Fitting a nanobody to a GRAM domain protein from Kurthia

An exposed strand poses a chemical problem: its backbone needs hydrogen-bond partners in precise positions, while the side chains around it need a mixture of greasy and polar company. This site on a GRAM domain protein from Kurthia combined such a strand with a helix and loops bearing charged residues. The binder was a nanobody of 125 residues.

Target sequence: MENTTSISTHLHAFLNKNERVQVQLVGNFAYVHAETKGTLFATNERICFYAHDDSAFLTFDYYEIDAVILHPDEVIFYNQGERHILSDIEQGNVEEFNQFVIDRMQIKS

Starting binder sequence: QVQLQESGGGLVQAGGSLRLSCAASGRTYGIPLMGWFRKAPGKEREFVAAIRVYDGDTYYADSVKGRFAFSRDNAKNTVYLQMNSLKPEDTAVYYCVAYAREYGRGSSTLFITYWGQGTQVTVSS

Computed backbone of the complex, before any changes:
């Protein structure tokens, strides 16, 4: 039986019933005009970010991700022309995360 | 744009029950998830319960599972938290929250958290 990679119970409420977290990272995520600490996680359907201060939740569907830029210490991806960066990564494996996202981007409808 | 008003807090003896209510007003669409958090003196704010608006599924922190029941009355735009078998460690200010979709320019889907003012629950030993 495959349980989700550990995320807080209430975050499952944001997910679809058959959606499972596969990989996650903890770091500082830049969005809009702010940077905040949180969990960036990839599911079988999308990339999501949850701010640890409970202020916000973001989602990025795989078919809307333009590119992943490989970097050893940061996750960098483009979503509909906008660059997103997770930096100061405290937990998780960047290579594993990037590979999972790239594999999902290659699964096209 | 979302306004949340809690009620139903108070003082109760251990083993007792309280029912919290949270009435939502203002924008009522684009809110897939509502919930309760609590903050006790000297502790970090913690998740208590959530309800998925679309299908009514509920989610609970382990510390309250089996004792608390979260429900929603769509006709009244109100959610409820029934708290049974209360313990002194349940003493906290309880906040109703709504995760509302931010509509606007951007390539991502963003949900912003709206908070109520909080209602005090005190459980005496």
């Amino acid at each position: 039986m495959e349980n989700t990679t550990s995320i807080s119970t209430h975050l499952h409420a944001f997910l679809n019933k058959n959606e499972r977290v596969q990989v996650q990272l903890v770091g500082n995520f830049a969005y809009v005009h702010a940077e905040t600490k949180g969990t960036l996680f990839a599911t079988n359907e999308r990339i999501c970010f949850y701010a640890h201060d409970d202020s916000a939740f973001l989602t990025f569907d795989y078919y809307e991700i333009d590119a992943v830029i490989l970097h050893p210490d940061e996750v960098i991806f483009y979503n509909q022309g906008e660059r997103h960066i997770l930096s100061d990564i405290e937990q998780g494996n960047v290579e594993e995360f990037n590979q999972f996202v790239i594999d999902r981007m290659q699964i096209k409808s | 744009q979302v306004q949340l008003q809690e009620s139903g807090g108070g003082l109760v003896q251990a083993g007792g029950s309280l029912r919290l209510s949270c009435a939502a007003s203002g924008r009522t669409y684009g809110i897939p998830l509502m919930g309760w958090f609590r903050k006790a003196p000297g502790k970090e704010r913690e998740f208590v319960a959530a309800i998925r608006v679309y299908d009514g599924d509920t989610y609970y922190a382990d510390s309250v599972k089996g004792r608390f029941a979260f429900s929603r009355d769509n006709a009244k735009n109100t959610v409820y938290l029934q708290m049974n078998s209360l313990k002194p460690e349940d003493t906290a200010v309880y906040y109703c929250v709504a995760y509302a979709r931010e509509y606007g320019r951007g390539s991502s889907t963003l949900f912003i958290t709206y908070w109520g003012q909080g209602t005090q629950v005190t459980v005496s030993s």

Every structure and outcome here was computed, and none was measured at the bench. Numbering runs sequentially along each chain, without an antibody scheme.

At the start, the binder's CDR3 loop paired with the backbone of target Ser55, Phe57 and Thr59, while CDR1 and CDR2 met the helix around target Ala13 and Phe14. Each round made one or more swaps in the parent sequence, meaning the best binder so far.

The predicted annotation for round 1, Asp55→Asn in CDR2, was affinity-neutral. The aspartate had formed a salt bridge with target Lys17, whereas the similarly shaped but uncharged asparagine found no lasting partner. That bridge was probably worth little, as is common when water competes for the charges. The parent sequence stayed.

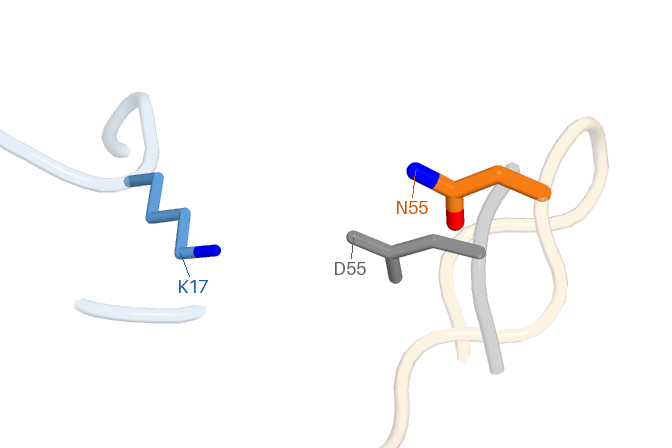
Asp55→Asn beside target Lys17, with the old side chain gray, the new one orange and the target blue. In every panel, a dashed line is a polar contact in that particular model; the text follows the consensus of the predictions, so the two can differ.

With Asp55→Leu and Ile112→Val introduced in round 2, predicted affinity fell, and both were dropped. Leucine gave up the bridge to target Lys17. In CDR3, isoleucine had grazed target Ser55 and Ala56, and the shorter valine grazed only Ser55. Since losing the bridge had been tolerated before, the cost may have come from an unpartnered greasy leucine or from the smaller valine.

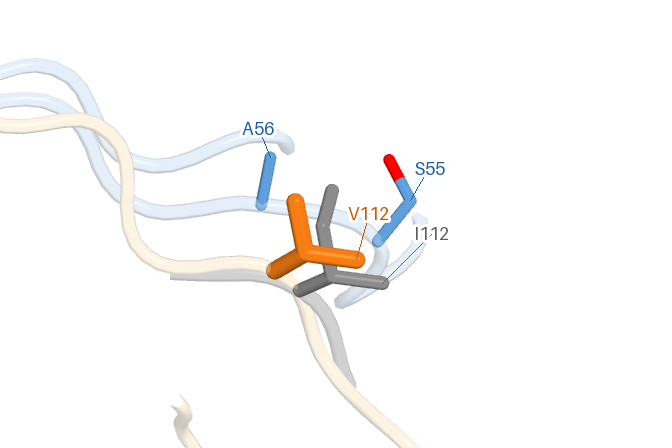
Ile112→Val beside target Ser55 and Ala56.

Carrying Leu33→Gly and Ser108→Gln, the round 3 binder was predicted to bind less well than the parent sequence, which was retained. Glycine removed the CDR1 side chain resting on target Ala13 and Phe14, although binder Pro32 now met Phe14. Glutamine stayed against target Phe60 and added a backbone hydrogen bond to Asn79. Lost hydrophobic contact was a plausible cause, but either swap could have contributed.

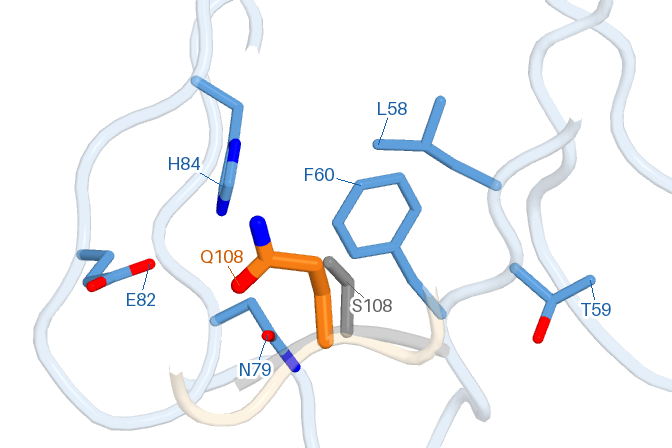
Ser108→Gln among target Thr59, Phe60 and Asn79.

Round 4, Tyr99→Trp with Ile112→Leu, could be thought of as a predicted upgrade to binding, and both swaps entered the parent sequence. Tryptophan lay against target Phe14, as tyrosine had, and leucine kept the faint contact with target Ser55 and Ala56. The broader indole ring may have covered Phe14 better, but the unchanged partners neither explained the gain nor assigned it to one swap.

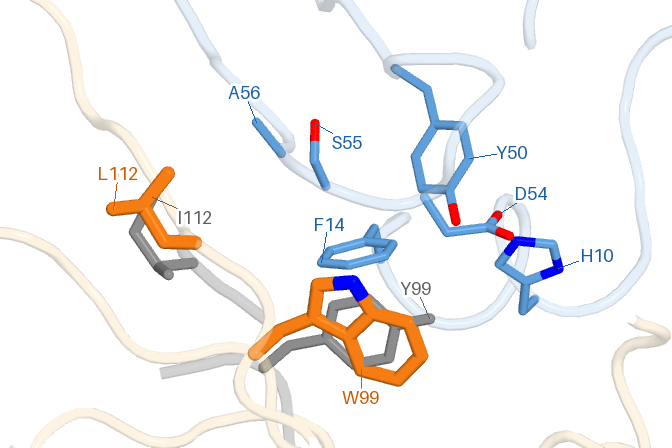
Tyr99→Trp and Ile112→Leu with target His10, Phe14, Ser55 and Ala56.

For Thr113→Tyr in round 5, the computed annotation was affinity-neutral, and threonine stayed. Tyrosine preserved this CDR3 position's backbone pairing with target Ser55, hydrogen-bonded to His10 and spread over Tyr50, Asp54 and Ala56. However, threonine's hydrogen bonds to the backbone of target Asp54 and Ser55 vanished, and binder Phe37 left Asp54. The new contacts apparently only repaid the loss of the old ones.

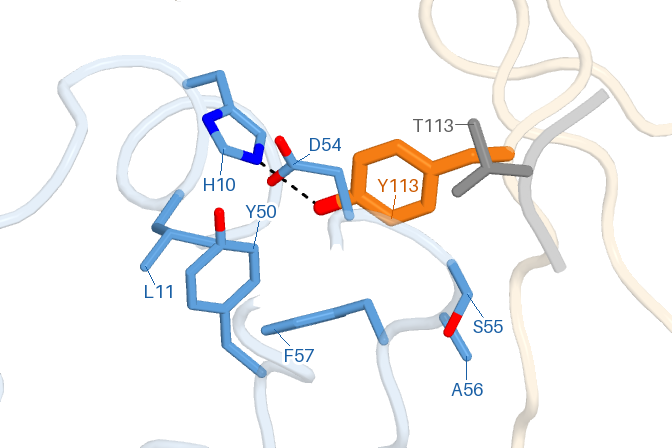
Thr113→Tyr among target His10, Tyr50, Asp54 and Ser55.

With Leu33→Val introduced in round 6, modelled affinity rose, and valine was carried forward. It still covered target Ala13 and Phe14. Binder Arg52 moved a hydrogen bond from the backbone of target Ala13 to that of His12, and binder Trp99 reached target Tyr50. A more compact hydrophobic residue may have let its neighbours settle against the helix.

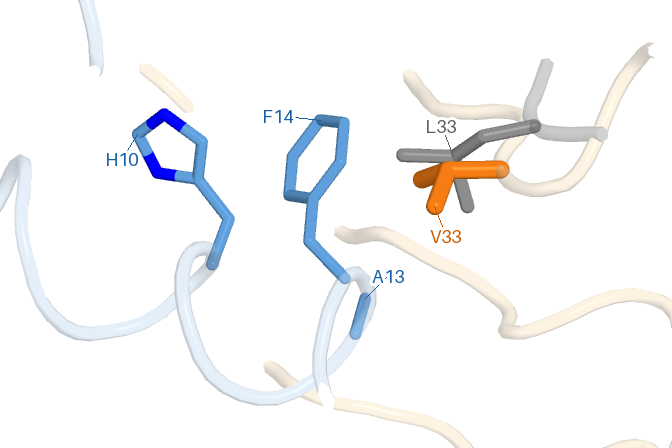
Leu33→Val beside target His10, Ala13 and Phe14.

Carrying Asp57→Glu and Leu112→Asn, the round 7 binder was unchanged in predicted binding, so neither was adopted. The CDR2 aspartate by then only brushed target Lys17, and glutamate held no stable contact. Asparagine skimmed target Ser55 and Ala56 much as leucine had. Both positions seemed too loosely engaged for these changes in length and polarity to matter.

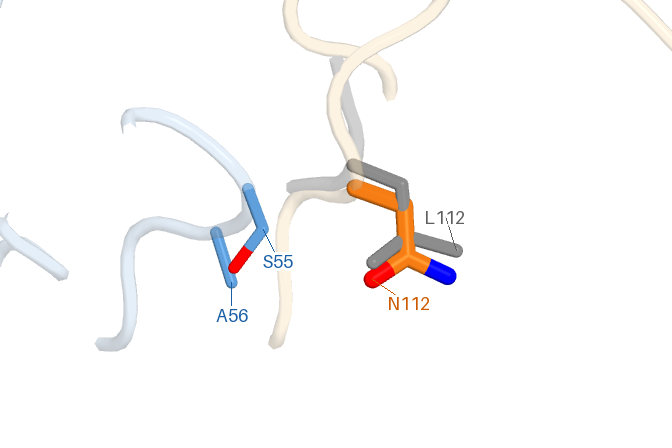
Leu112→Asn beside target Ser55 and Ala56.

Ser107→Ile, in round 8, amounted to an upgrade in predicted binding and joined the parent sequence. Serine had touched target Asn79 and hydrogen-bonded to Glu82, whereas isoleucine lay against target Leu58 and Phe60. Its CDR3 neighbours took over the polar surface: Arg105 met target Glu82, and the Gly106 backbone bonded to target Asn79 and His84. The swap probably helped both by covering a greasy patch and by repositioning the loop.

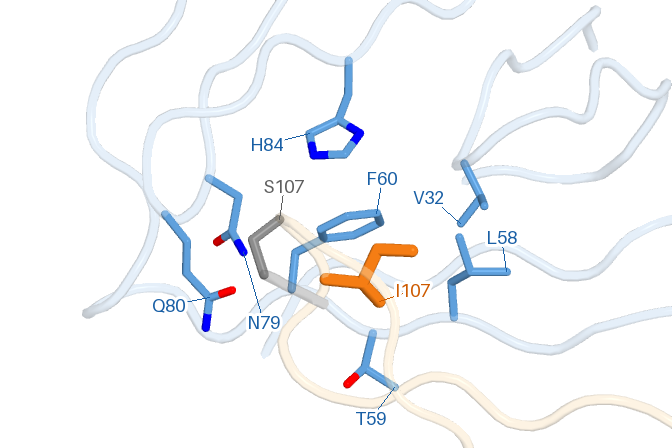
Ser107→Ile among target Leu58, Phe60, Asn79 and His84.

The predicted annotation for Arg52→Gly in round 9 was affinity-neutral, and arginine remained. This CDR2 side chain had hydrogen-bonded to the backbone of target His12 and Leu15 and leaned on Ala13, all of which glycine abandoned. The contacts did not explain the tolerance. Perhaps immobilizing and desolvating a long, charged side chain cost about as much as its bonds returned.

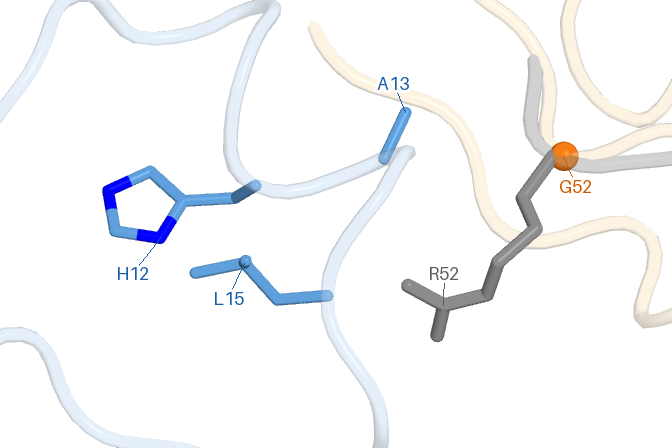
Arg52→Gly beside target His12, Ala13 and Leu15.

With Arg105→Tyr and Ser108→Met introduced in round 10, computed affinity fell, and the pair was discarded. Position 105 moved from target Glu82 to Val32. Binder Ser108 had paired with the backbone of target Thr59 and hydrogen-bonded to the Asp61 backbone and to Glu64, while methionine merely rested on target Leu58. Binder Gly106 also lost its hydrogen bonds, suggesting that the loop had exchanged a fitted polar network for less useful packing.

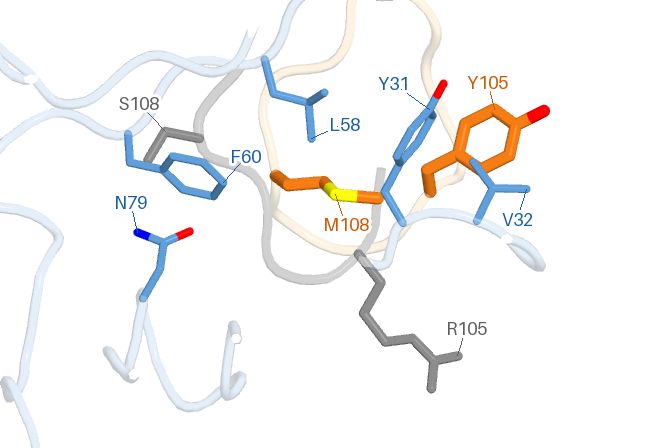
Ser108→Met and Arg105→Tyr near target Val32, Leu58 and Phe60, with the old binder laid onto the new pose.

Carrying Ser108→Thr alone, the round 11 binder was impaired in predicted binding relative to the parent sequence, so serine stayed. Threonine kept a hydrogen bond to target Glu64 and added one to Asn79, but lost the bonds to the backbone of target Thr59 and Asp61. Keeping a hydroxyl was therefore insufficient, possibly because the extra methyl group altered how the residue sat against the strand.

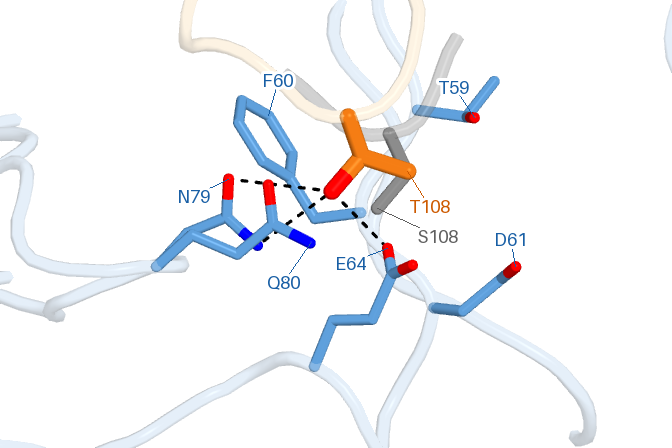
Ser108→Thr among target Thr59, Asp61, Glu64 and Asn79.

Round 12, Leu110→Ser, could be read as a downgrade to modelled binding and was set aside. This CDR3 leucine had nestled against target Leu58, but serine made only glancing contact with Phe57 and Leu58. A short polar side chain presumably left that hydrophobic part of the strand poorly covered.

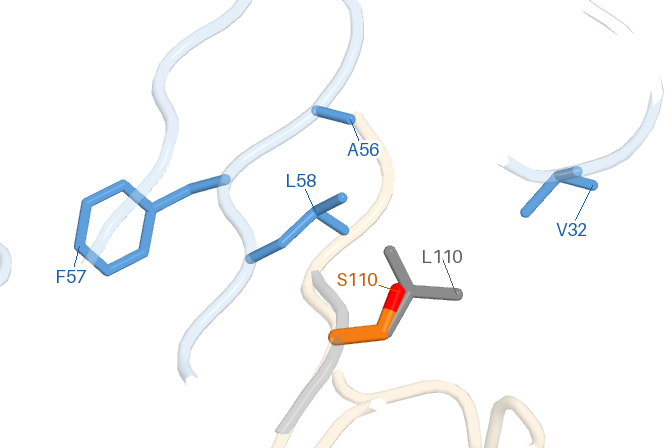
Leu110→Ser near target Val32, Phe57 and Leu58.

For Gly106→His in round 13, the predicted annotation was affinity-reducing, and glycine was kept. The backbone hydrogen bonds to target Asn79 and His84 disappeared, and histidine found no consistent partner. Binder Arg105 also left target Glu82, and binder Ile107 left target Leu58 and Phe60. Glycine permits close approaches and backbone angles that other residues resist, and the loop may have depended on that freedom.

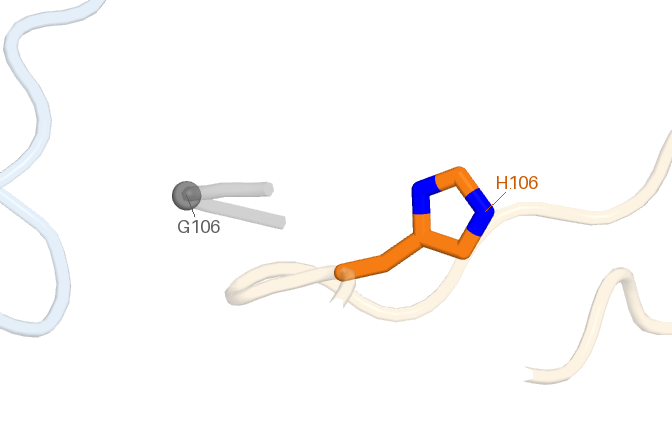
Gly106→His, with the old binder laid onto the new pose and no target residue near enough to draw.

With Val33→Ile and Gly106→Ser introduced in round 14, predicted affinity fell sharply, and neither survived. Isoleucine retained valine's contacts with target Ala13 and Phe14. Serine lost glycine's backbone bonds and only grazed target Glu82 and His84, while binder Ser108 lost its bonds to the backbone of target Thr59 and Asp61. This again suggested that a side chain at 106 disturbed the loop, though isoleucine could have shared the blame.

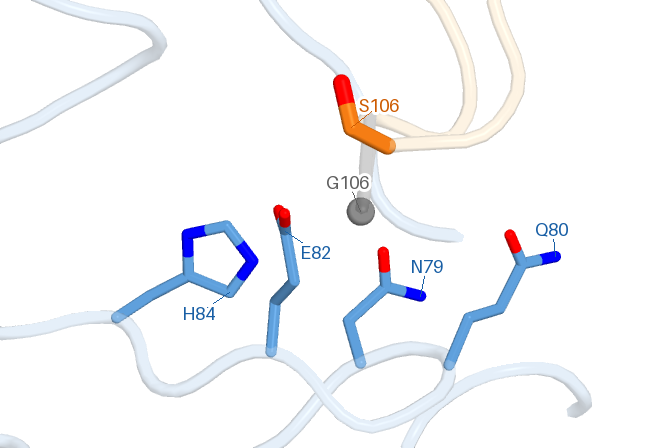
Gly106→Ser near target Asn79, Gln80, Glu82 and His84.

Carrying Gly104→Tyr and Phe111→Leu in CDR3, the round 15 binder was improved in predicted binding and became the parent sequence. Tyrosine reached target Val32 from a previously unengaged position. Leucine preserved phenylalanine's contacts with target Phe14 and Phe57, including backbone pairing with the latter. Binder Gly106 gained a backbone bond to target Gln80, and binder Thr109 settled against target Thr59. New hydrophobic coverage, an easier fit at 111, or both may have helped.

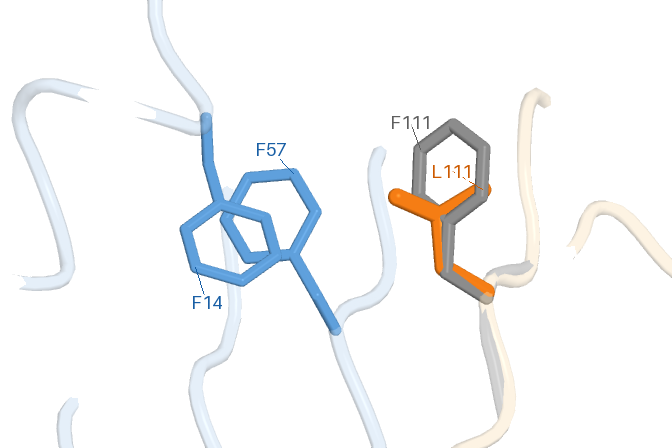
Phe111→Leu beside target Phe14 and Phe57.

Ser108→Thr with Leu111→Phe, in round 16, counted as a predicted downgrade to binding and was not kept. This time threonine retained the bonds to target Thr59, Asp61 and Glu64, and phenylalanine kept leucine's partners. Elsewhere, binder Arg52 and Thr109 lost their packing against target Ala13 and Thr59, respectively. Broken bonds at 108 thus could not explain both threonine results. Subtle crowding might, although the reversal at 111 confounded this round.

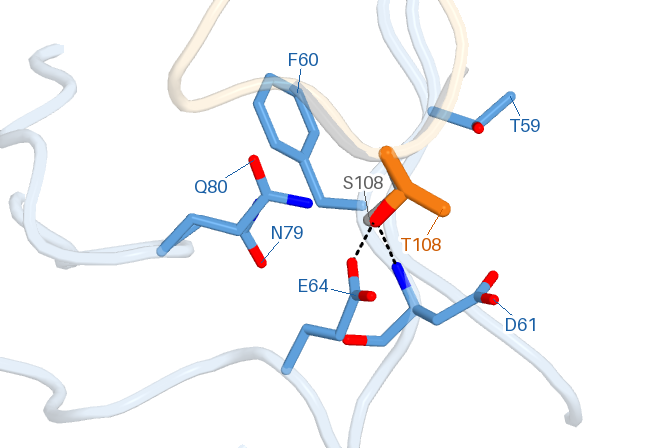
Ser108→Thr among target Thr59, Phe60, Asp61 and Glu64.

The computed annotation for Val33→Asp in round 17 was affinity-reducing, so valine stayed. Aspartate lost target Phe14 and scarcely reached Ala13, while binder Arg52 lost its bond to the target His12 backbone and its contact with Ala13. A carboxylate is costly to remove from water, and this nonpolar patch probably offered nothing in return.

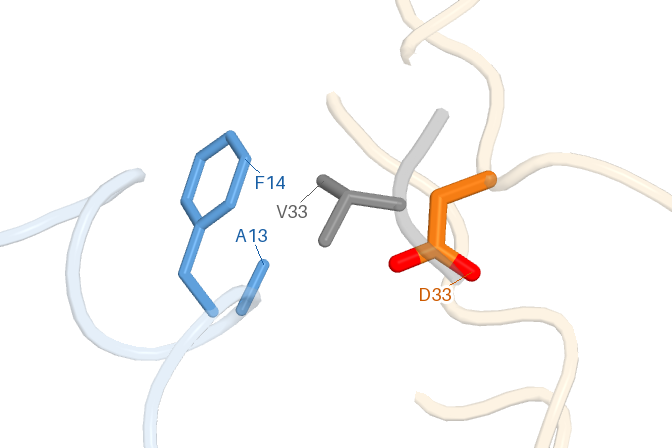
Val33→Asp beside target Ala13 and Phe14.

With Arg105→Tyr and Leu111→Ile introduced in round 18, expected affinity fell, and the parent sequence stood. Tyrosine still touched target Glu82 and bonded to the Gln80 backbone, but could not reproduce arginine's salt bridge with Glu82. Isoleucine kept leucine's contacts with target Phe14 and Phe57. The lost charge pair was a plausible cause, although branching nearer the backbone at 111 might also have mattered.

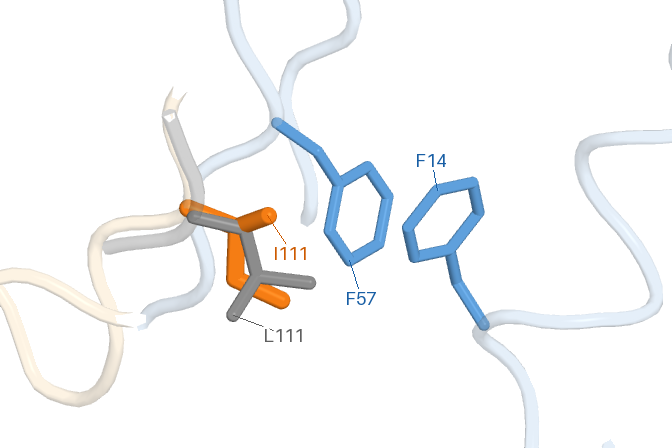
Leu111→Ile beside target Phe14 and Phe57.

The best design overall came from round 15 and carried Leu33→Val, Tyr99→Trp, Gly104→Tyr, Ser107→Ile, Phe111→Leu and Ile112→Leu. It was predicted to bind far better than the starting nanobody, with a confidently modelled interface.

Final binder sequence: QVQLQESGGGLVQAGGSLRLSCAASGRTYGIPVMGWFRKAPGKEREFVAAIRVYDGDTYYADSVKGRFAFSRDNAKNTVYLQMNSLKPEDTAVYYCVAWAREYYRGISTLLLTYWGQGTQVTVSS

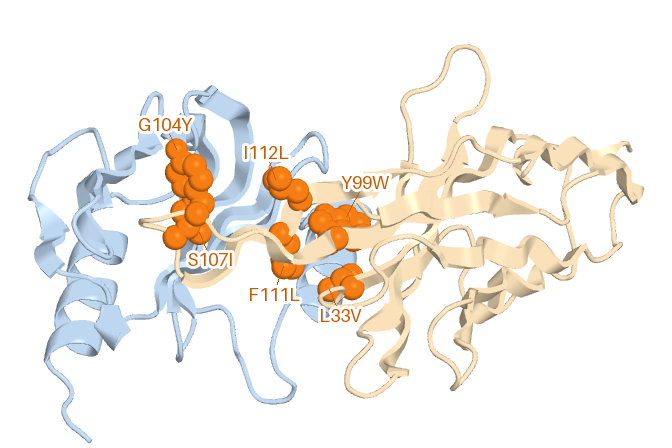
The whole final complex, with the target pale blue, the binder pale orange and side chains that differ from the start as orange spheres.

The predictions favored a CDR3 that paired its backbone with target Ser55, Phe57 and Thr59 while covering the hydrophobic side chains nearby. Binder Ile107 and Leu110 served the patch at target Leu58 and Phe60, and binder Leu111 spanned target Phe14 and Phe57. Against the helix, compact, nonpolar Val33 was preferred. Binder Trp99, Tyr104, Leu111 and Leu112 arrived in pairs, so their individual value remained uncertain.

The predictions also favored small residues where the loop made close polar contacts: Gly106 beside target Asn79, Gln80 and His84, and Ser108 beside target Thr59, Asp61 and Glu64. Binder Arg105 seemed worth keeping opposite target Glu82, though it was never changed alone, whereas the CDR2 charges at 52 and 55 looked dispensable. The changes to avoid, on this computed evidence, were a side chain at 106, anything bulkier than serine at 108, and a charged or small polar residue in place of the hydrophobic contacts at 33 and 110.